# Editing an antibody Fv against SdhE

The target is the FAD assembly factor SdhE from Coxiella burnetii.

Target sequence: MNEPLASKKIRWKCRRGMLELDILLERFYEEKFRSLTKNEKEIFNQLLDQPDPLLYDWLLGHVTPESSEFKKIIRKIQQLSS

Starting heavy (HC) and light (LC) chains, each numbered sequentially: VH: QVQLQESGPGLVKPSETLSLTCTVSGFISKDDILHWVRQAPGKGLEWLGVIRLRRGPRYNTPFTSRLTISVDTSKNQFSLKLSSVTAADTAVYYCARFMILTSAHWGQGTLVTVSS VL: EIVLTQSPDFQSVTPKEKVTITCRASQSIGKPLHWYQQKPDQSPKLLIKHASQLVSGIPSRFSGSGSGTDFTLTINSLEAEDAATYYCQQNMFTPYTFGQGTKLEIK

Predicted starting complex, target first:
């Protein structure tokens, strides 16, 4: 199936080069991204603009982002990993 | 239960290619992070490289011209080839499977000696 | 390349005492710093992941702390079975690297 261009760009952004991040973000994209609301997809896209050390801390390092929207999407990513 | 097992020749001649295979019990998935690590006798651990399913490998800098890591999902194996070996390549070679959600699993290691 | 420097290289320790091993990174790596135990003729065993997260099945006498450049592994009440070599390892930046190791012996 053809993937929309905007979604394809987001999928490429999931590829960070840090292997733990790649696994978490790629899995979330494959399994949950299509079921996200339009707003949630945009928040995920903005999350992917963050630096790898910060994403690592949020997703794996027991650090909570200040943004409530980032908190929500981070929880969704973490819940998929259980 | 044994999760990973290294196999290959224990003796390799200088200038030849060292070739090892790691057999993974179960299956190799896109969630696996597959490593090769070695340890020269009496020395510390040295990371060689890593591969993920359907992604290119990443190699430690001194090995980029000599090392190839590959995966064969049909056999549940991933492999290491190190060309142009010398006595400095004598080591115990470990394969390892890291899954981000669980602990790392290591093979038992296999000694490869480079000698004439 | 990130150089990880452990201290001490070697320590002879009395059972029941507290042991502290440090790992210093040549530049900041945040939290992806992991601790391994290796006994003679055995594969490395993961003890602590992500600086401070105890791996399931590892005794609670092991703990880890730190972030950035300075990391510590602590064994609060040393047991005889803890005689081993300990390595820190980082996977924030490729190439991934190990510390040189810290060997613990029991008096």
């Amino acid at each position: 199936m053809n993937e929309p261009l905007a979604s394809k760009k987001i999928r490429w952004k999931c590829r960070r080069g840090m292997l733990e991040l790649d696994i978490l973000l790629e899995r979330f994209y494959e399994e949950k991204f299509r079921s996200l609301t339009k707003n949630e997809k945009e928040i995920f896209n903005q999350l992917l603009d963050q630096p790898d050390p910060l994403l690592y801390d949020w997703l794996l390092g027991h650090v909570t982002p200040e943004s409530s929207e980032f908190k929500k999407i981070i929880r969704k990513i973490q819940q998929l990993s259980s | 239960q044994v999760q990973l097992q290294e196999s290959g020749p224990g003796l390799v001649k200088p200038s030849e290619t060292l070739s090892l295979t790691c057999t993974v019990s179960g299956f190799i998935s896109k969630d696996d992070i597959l490593h090769w690590v070695r340890q020269a006798p009496g020395k510390g651990l040295e990371w060689l490289g890593v591969i993920r399913l359907r992604r290119g490998p990443r190699y430690n800098t001194p090995f980029t011209s000599r090392l190839t890591i590959s995966v064969d999902t049909s056999k549940n194996q991933f492999s290491l080839k190190l060309s142009s070996v010398t006595a400095a390549d004598t080591a115990v070679y470990y394969c390892a499977r890291f899954m981000i959600l669980t602990s790392a699993h290591w093979g038992q290691g296999t000694l490869v000696t480079v000698s004439s | 390349e990130i150089v990880l420097t452990q201290s001490p290289d070697f320590q002879s320790v009395t059972p029941k005492e507290k042991v502290t091993i440090t790992c210093r990174a040549s530049q900041s790596i945040g939290k992806p710093l992991h601790w391994y135990q290796q006994k003679p003729d055995q594969s490395p065993k993961l003890l602590i992941k992500h600086a401070s997260q105890l791996v399931s099945g590892i005794p609670s006498r092991f703990s880890g702390s730190g972030s950035g450049t300075d990391f510590t592994l602590t064994i609060n009440s040393l047991e005889a079975e803890d005689a081993a070599t300990y390595y820190c390892q980082q996977n924030m930046f490729t190439p991934y690297t190990f510390g040189q190791g810290t060997k613990l012996e029991i008096k």

All structures and binding outcomes here are computed by a model, and none has been measured.

## HC D31N, HC L101G and LC N91S

Q: Is the mutant with HC D31N, HC L101G and LC N91S worth pursuing for binding?

A: Not for binding, which is predicted to be about unchanged. HC N31 trades a salt bridge with target R27 for a hydrogen bond, HC G101 loses contact with target S81, and LC S91 gives up a hydrogen bond to target E20. New packing of HC F98 against target E20 may compensate. The starting design remains the reference, the best so far, on which each mutant is built.

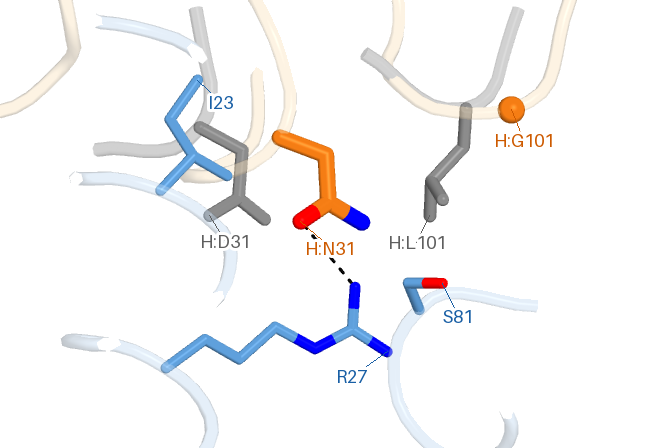
HC D31N and HC L101G near target I23, R27 and S81, with old side chains gray, new ones orange and target residues blue. Throughout, dashed lines are the polar contacts of just the one model drawn; some don't hold up in repeat predictions, and the text doesn't count them.

## HC I33L and HC R52S

Q: Do HC I33L and HC R52S make the binder stick better to the target?

A: Yes, they improve predicted binding. HC L33 covers target L19, E20 and I23, as isoleucine did. HC S52 loses arginine's salt bridge with target E26, but HC R54 now reaches target I23 and E30, perhaps because the small serine leaves room. Neither edit can be credited alone, and both enter the reference.

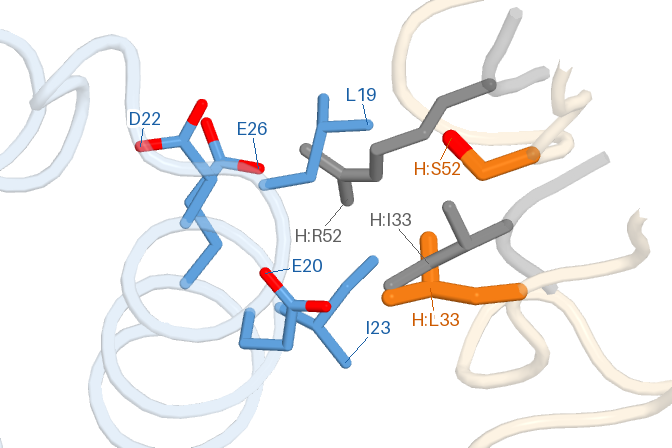
HC I33L and HC R52S beside target L19, E20, I23 and E26.

## HC K30S, HC R54L and HC R55N

Q: Hypothetically, would HC K30S, HC R54L and HC R55N make binding worse or better?

A: Neither, according to the prediction. Removing these positive charges costs salt bridges with target D22, E26 and E30. Hydrogen bonds from HC S30 to target R27 and HC N55 to target E26 may offset that, while HC L54 still rests on target I23. The reference stays.

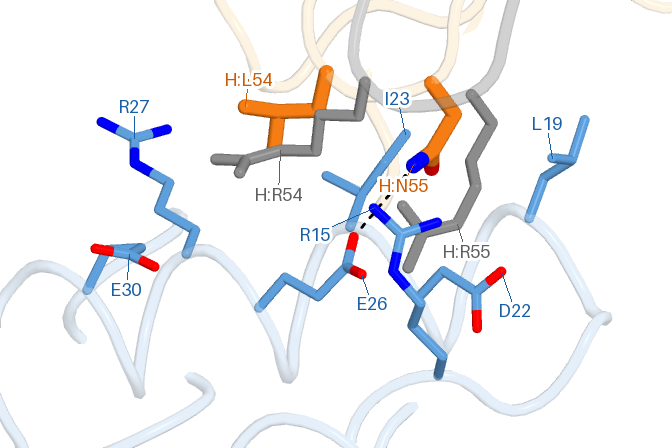
HC R55N and HC R54L with target D22, I23, E26 and E30.

## HC R58M, LC H34Y and LC Q53T

Q: Is the combination of HC R58M, LC H34Y and LC Q53T worth pursuing?

A: No, it is predicted to bind worse and is dropped. HC M58 keeps contact with target L19, and LC Y34 gains a hydrogen bond to target Y56. The shorter LC T53 bonds to target H62 instead of the target L60 backbone, and LC N91 loses its bond to target E20. Those polar losses may outweigh the gains.

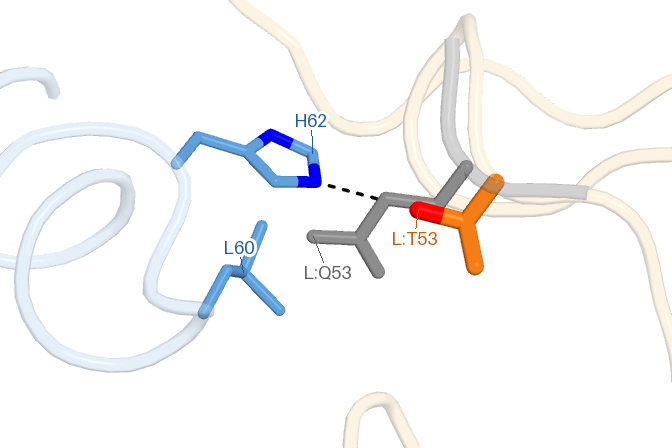
LC Q53T beside target L60 and H62.

## HC L101F, LC K31Q and LC H34Y

Q: In your view, do HC L101F, LC K31Q and LC H34Y tighten binding?

A: No, modelled binding stays roughly where it was. HC F101 remains against target L24 and L60, exchanging target S81 for Y56 and L59, so this hydrophobic patch appears to accept a ring. LC Q31 and LC Y34 only graze the target. The reference is unchanged.

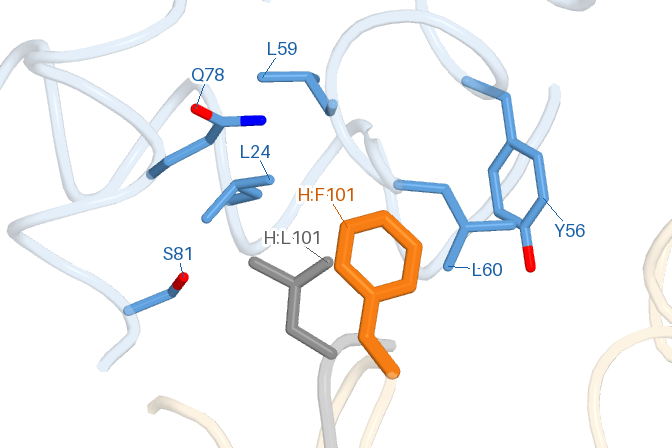
HC L101F among target L24, Y56, L59, L60 and S81.

## HC R55E, LC K31Y and LC Y96W

Q: Would HC R55E, LC K31Y and LC Y96W make this a worse binder or a better one?

A: Far worse in the prediction, so they are discarded. In the reference, HC R55 pairs with target D22 and E26, LC K31 touches target H62, and LC Y96 hydrogen-bonds to target E20. Charge repulsion and loss of the tyrosine hydroxyl are plausible causes, but the mutant cannot be placed reliably on the target, so its contacts are unknown.

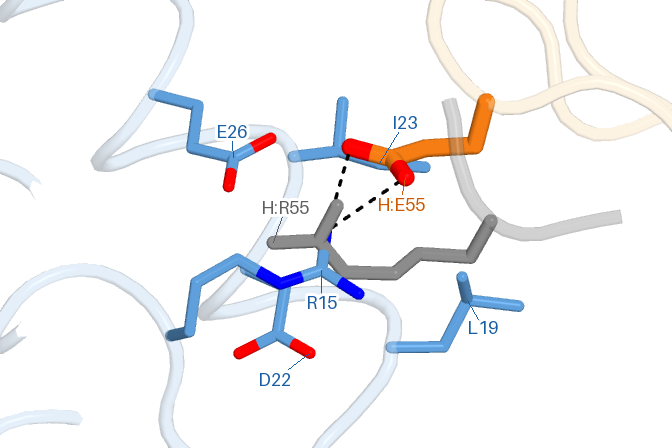
HC R55E with target R15, D22 and E26.

## LC K31Y and LC P32F

Q: Is the mutant with LC K31Y and LC P32F worth taking further?

A: Not for binding, which is computed to be about the same. LC Y31 lies against target H62, as lysine did. LC F32 keeps proline's contacts with target M18 and Y56 and extends to target L60. HC I100 gains hydrophobic neighbours but leaves target L24, suggesting that packing is mainly redistributed. The reference holds.

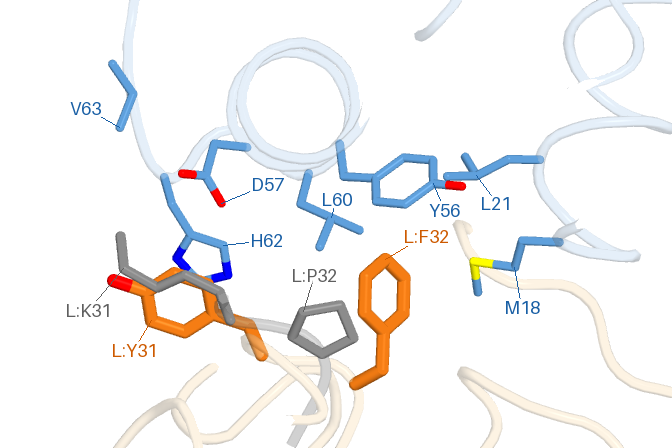
LC P32F and LC K31Y near target M18, Y56, L60 and H62.

## HC L101I, LC P32V and LC Y96R

Q: Do HC L101I, LC P32V and LC Y96R help the binder stick?

A: No, predicted binding hardly moves, and the reference stays. HC I101 loses target L60, while LC V32 keeps proline's partners. LC R96 turns a hydrogen bond with target E20 into a salt bridge, but LC N91 loses its own bond to that glutamate. Gains and losses may cancel.

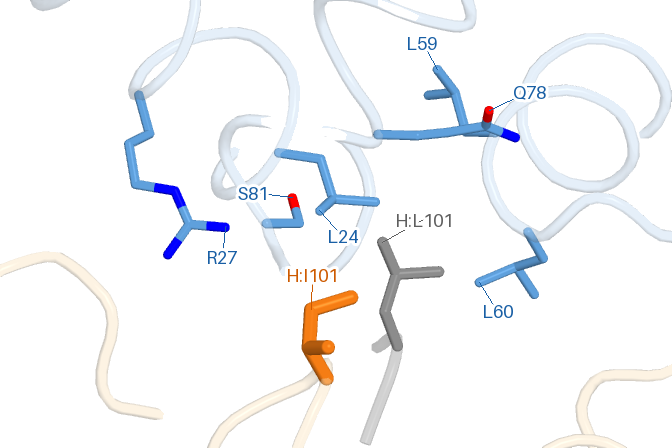
HC L101I with target L24, L60 and S81.

## HC D31N, HC R55E and LC N91T

Q: Suppose we make HC D31N, HC R55E and LC N91T: is binding worse or better?

A: Neither, the model predicts, so none is kept. HC E55 sits unfavourably near target D22 and E26 but finds a salt bridge with target R15. HC N31 hydrogen-bonds to target R27 and the target S81 backbone, while LC T91 loses the bond to target E20. HC R55E is tolerated here, so the earlier collapse probably involved its companions.

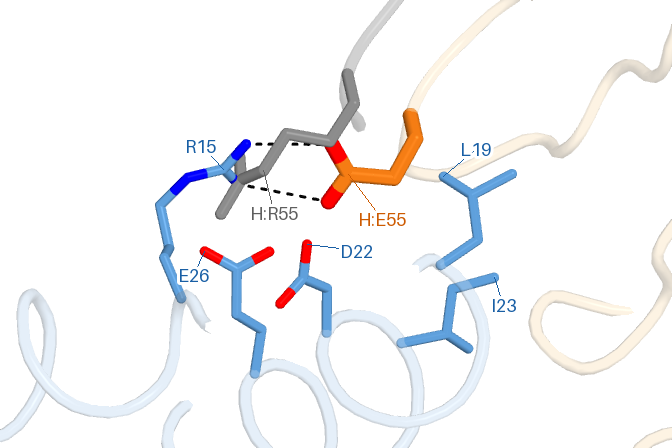
HC R55E near target R15, L19, D22 and E26.

## HC K30R and LC P32F

Q: Is the pairing of HC K30R and LC P32F worth pursuing?

A: Probably not: predicted binding is likely worse, and the reference stands. HC R30 preserves the salt bridge with target E30, and LC F32 again adds target L60. Elsewhere, HC D31, HC R58 and HC I100 lose packing on target I23, L19 and E20 respectively, which could explain a decline.

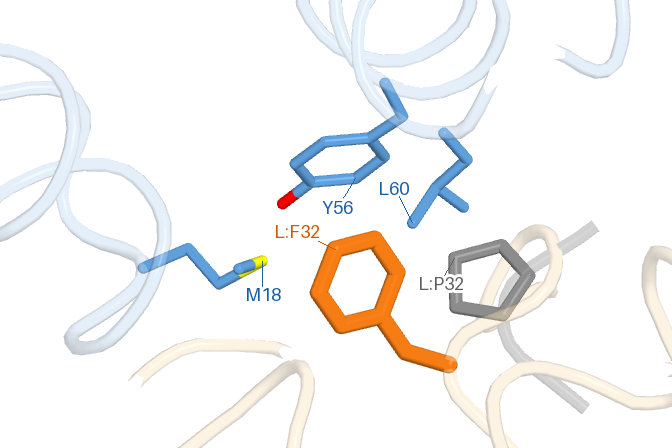
LC P32F beside target M18, Y56 and L60.

## LC N91R

Q: What is your view: does LC N91R make the binder stick better?

A: Yes, it improves predicted binding. Asparagine offered target E20 a hydrogen bond, whereas the longer, positive arginine lies against it and forms a salt bridge. That charge pairing is the likely reason, even though LC Y96 loses its bond to the same glutamate. Made alone, this edit earns the credit and joins the reference.

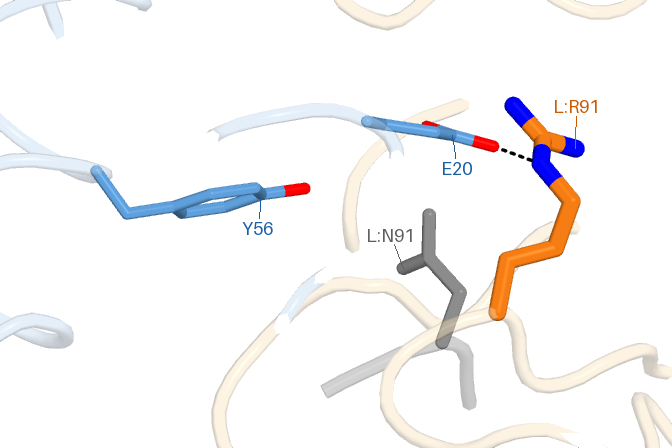
LC N91R with target E20 and Y56.

## HC D31N, LC K31Y and LC R91S

Q: Hypothetically, would HC D31N, LC K31Y and LC R91S weaken binding or strengthen it?

A: Neither, in the model. The edits remove salt bridges with target R27, D57 and E20 respectively. HC N31 and LC Y31 still pack against the target, and HC R54 gains a bridge to target E26, but the contacts do not clearly explain why losing LC R91 is tolerated. The reference keeps it.

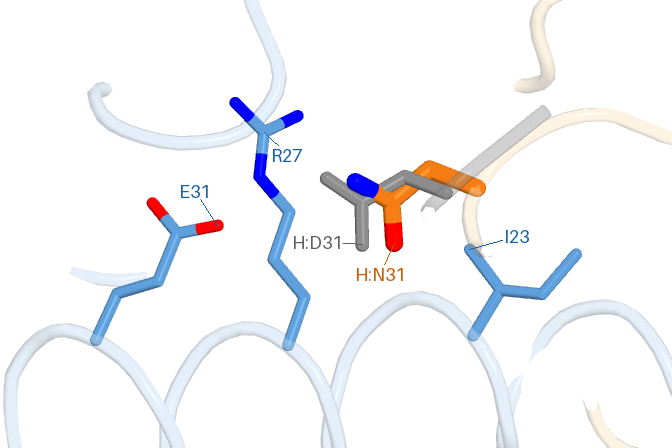
HC D31N near target I23, R27 and E31.

## HC L101W

Q: Is the HC L101W mutant worth pursuing for binding?

A: Not for binding, which is expected to stay much the same. Tryptophan keeps target L24 and S81 and swaps target L60 for L59, while HC I100 moves from target L24 to L60. Extra bulk seems only to reshuffle the packing, so leucine stays.

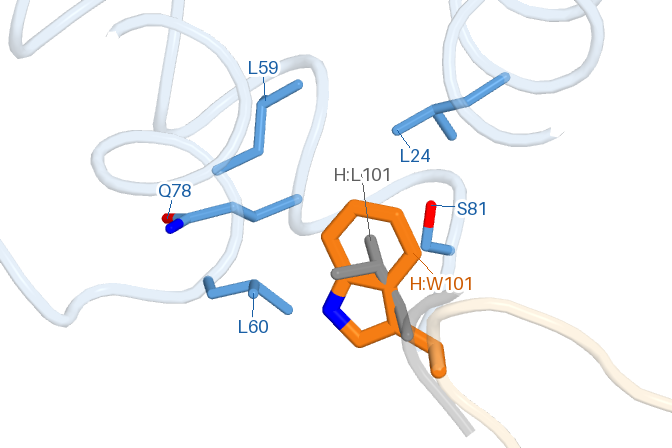
HC L101W among target L24, L59, L60 and S81.

## HC M99R, HC S103D and LC P32F

Q: Do HC M99R, HC S103D and LC P32F give a firmer hold on the target?

A: No, they make predicted binding worse and are set aside. LC F32 reaches target L60 again, but neither HC R99 nor HC D103 finds a lasting target partner. Their charges may disturb the loop, where HC I100 moves from target L24 to I23. HC K30 also loses its bridge to target E30.

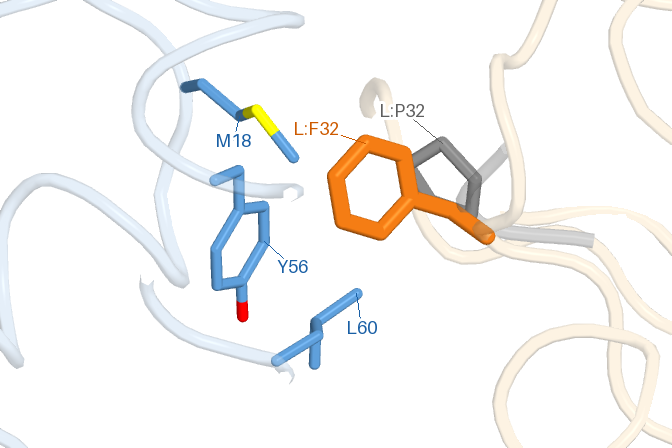
LC P32F with target M18, Y56 and L60.

## HC K30R, LC P32F and LC T94L

Q: Would HC K30R, LC P32F and LC T94L leave binding worse or better?

A: Better, by prediction, and all three enter the reference. LC F32 spreads across target M18, L21, Y56 and L60, a hydrophobic surface suited to its ring. LC L94 just brushes target L19, and HC R30 loses the bridge to target E30. HC K30R with LC P32F was probably unfavourable earlier, so the gain may depend on LC L94, on LC R91 now being present, or on both.

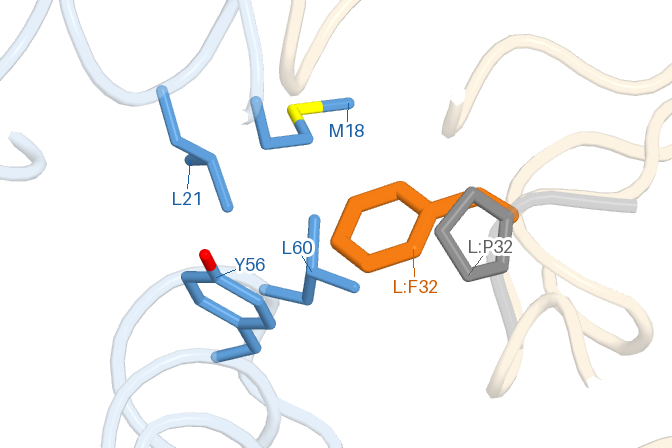
LC P32F among target M18, L21, Y56 and L60.

## HC L101G

Q: Is HC L101G worth pursuing on its own?

A: No, it is predicted to bind far worse, and the reference stays. Leucine packed against target L24, L60, Q78 and S81, whereas glycine, with no side chain, only skims target Y56 and L60. In this pose, leaving that patch uncovered appears costly.

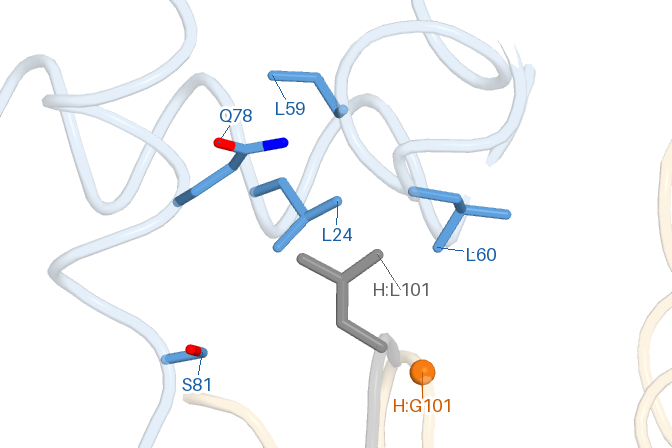
HC L101G with target L24, L60, Q78 and S81.

## HC D31N, HC R54E and HC L101G

Q: Would you say HC D31N, HC R54E and HC L101G make the binder stick better?

A: Yes, they improve modelled binding and become part of the reference. The binder shifts on the target, and HC G101 replaces leucine's packing with a backbone hydrogen bond to target E20. HC E54 forms a salt bridge with target R27, where arginine paired with target E30. HC N31 gives up its own bridge and hydrogen-bonds to target R27 and the target S81 backbone. Since glycine alone was harmful, its companions probably enable a pose that no longer needs leucine.

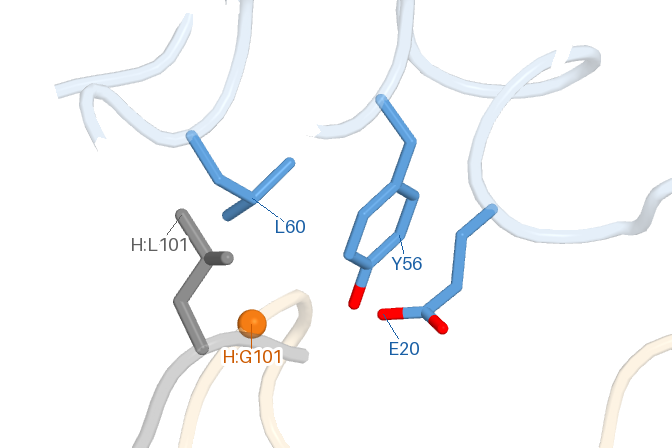
HC L101G near target E20, Y56 and L60, with the old binder laid onto the new pose.

## HC S52T, HC E54D and LC Y96W

Q: Hypothetically, would HC S52T, HC E54D and LC Y96W make binding worse or better?

A: Worse, the model predicts, so none is kept. HC T52 and LC W96 pack more closely on target I23 and L19 respectively, and HC D54 retains the bridge to target R27. However, HC L33 loses target L19, and HC I100 and HC G101 lose target E20. Added bulk or the shorter acid may displace these contacts.

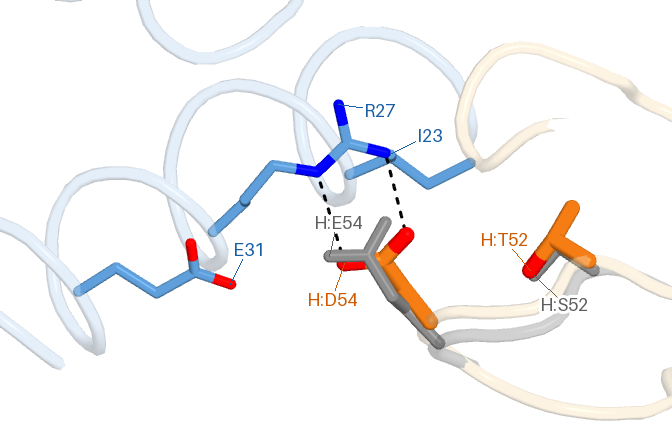
HC E54D and HC S52T beside target I23, R27 and E31.

## LC K31Y and LC F93K

Q: Is the mutant with LC K31Y and LC F93K worth pursuing?

A: Not for binding, which is predicted to be about unchanged. LC Y31 replaces a salt bridge to target D57 with a hydrogen bond and adds contact with target P53, apparently an even trade. LC K93, like phenylalanine, hardly reaches target G17. The reference stays.

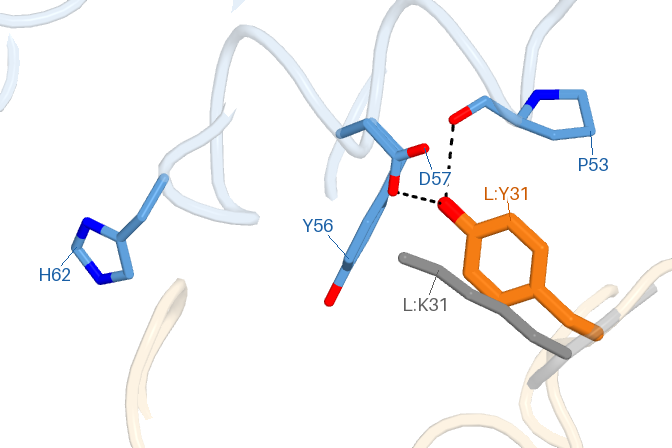
LC K31Y with target P53, Y56, D57 and H62.

## The resulting design

The best design carries HC K30R, D31N, I33L, R52S, R54E and L101G, with LC P32F, N91R and T94L. It is predicted to bind far better than the start, with a confidently modelled interface.

Its sequence: VH: QVQLQESGPGLVKPSETLSLTCTVSGFISRNDLLHWVRQAPGKGLEWLGVISLERGPRYNTPFTSRLTISVDTSKNQFSLKLSSVTAADTAVYYCARFMIGTSAHWGQGTLVTVSS VL: EIVLTQSPDFQSVTPKEKVTITCRASQSIGKFLHWYQQKPDQSPKLLIKHASQLVSGIPSRFSGSGSGTDFTLTINSLEAEDAATYYCQQRMFLPYTFGQGTKLEIK

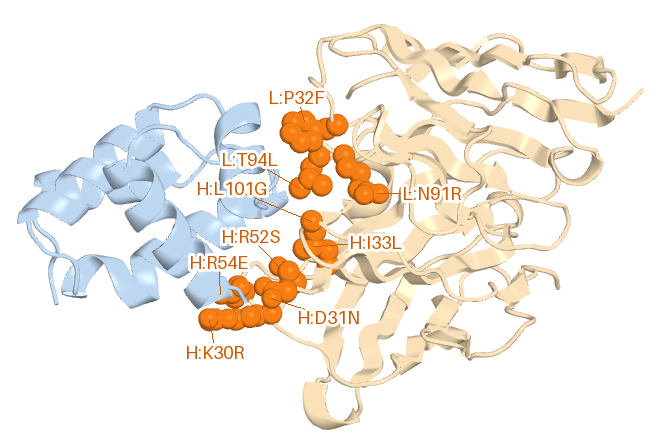
The whole final complex, with the target pale blue, the binder pale orange and side chains that differ from the start as orange spheres.

## What SdhE wants from a binder

The predictions favour hydrophobic cover in two places: aliphatic HC L33 and HC I100 over target L19, E20, I23 and L24, and the rings of LC F32 and LC H50 against target Y56. LC F32 also covers target M18 and P53, though it featured in an improvement in only one combination.

Around these, they favour complementary polar side chains. HC E54 and HC N31 meet target R27, HC R30 meets target E31, HC R55 meets target D22 and E26, and LC K31 meets target D57. Several salt bridges seem replaceable by other contacts. Arginine at LC 91 improves predicted binding by itself, although its bridge to target E20 is not a steady feature of the final pose.

The predictions argue against removing the hydrophobic side chain at HC 101 in isolation; glycine accompanies a gain only alongside HC N31 and HC E54. They also caution against tryptophan at LC 96 and charges at HC 99 and HC 103, which appear only in mutants with weaker predicted binding, though never as single edits.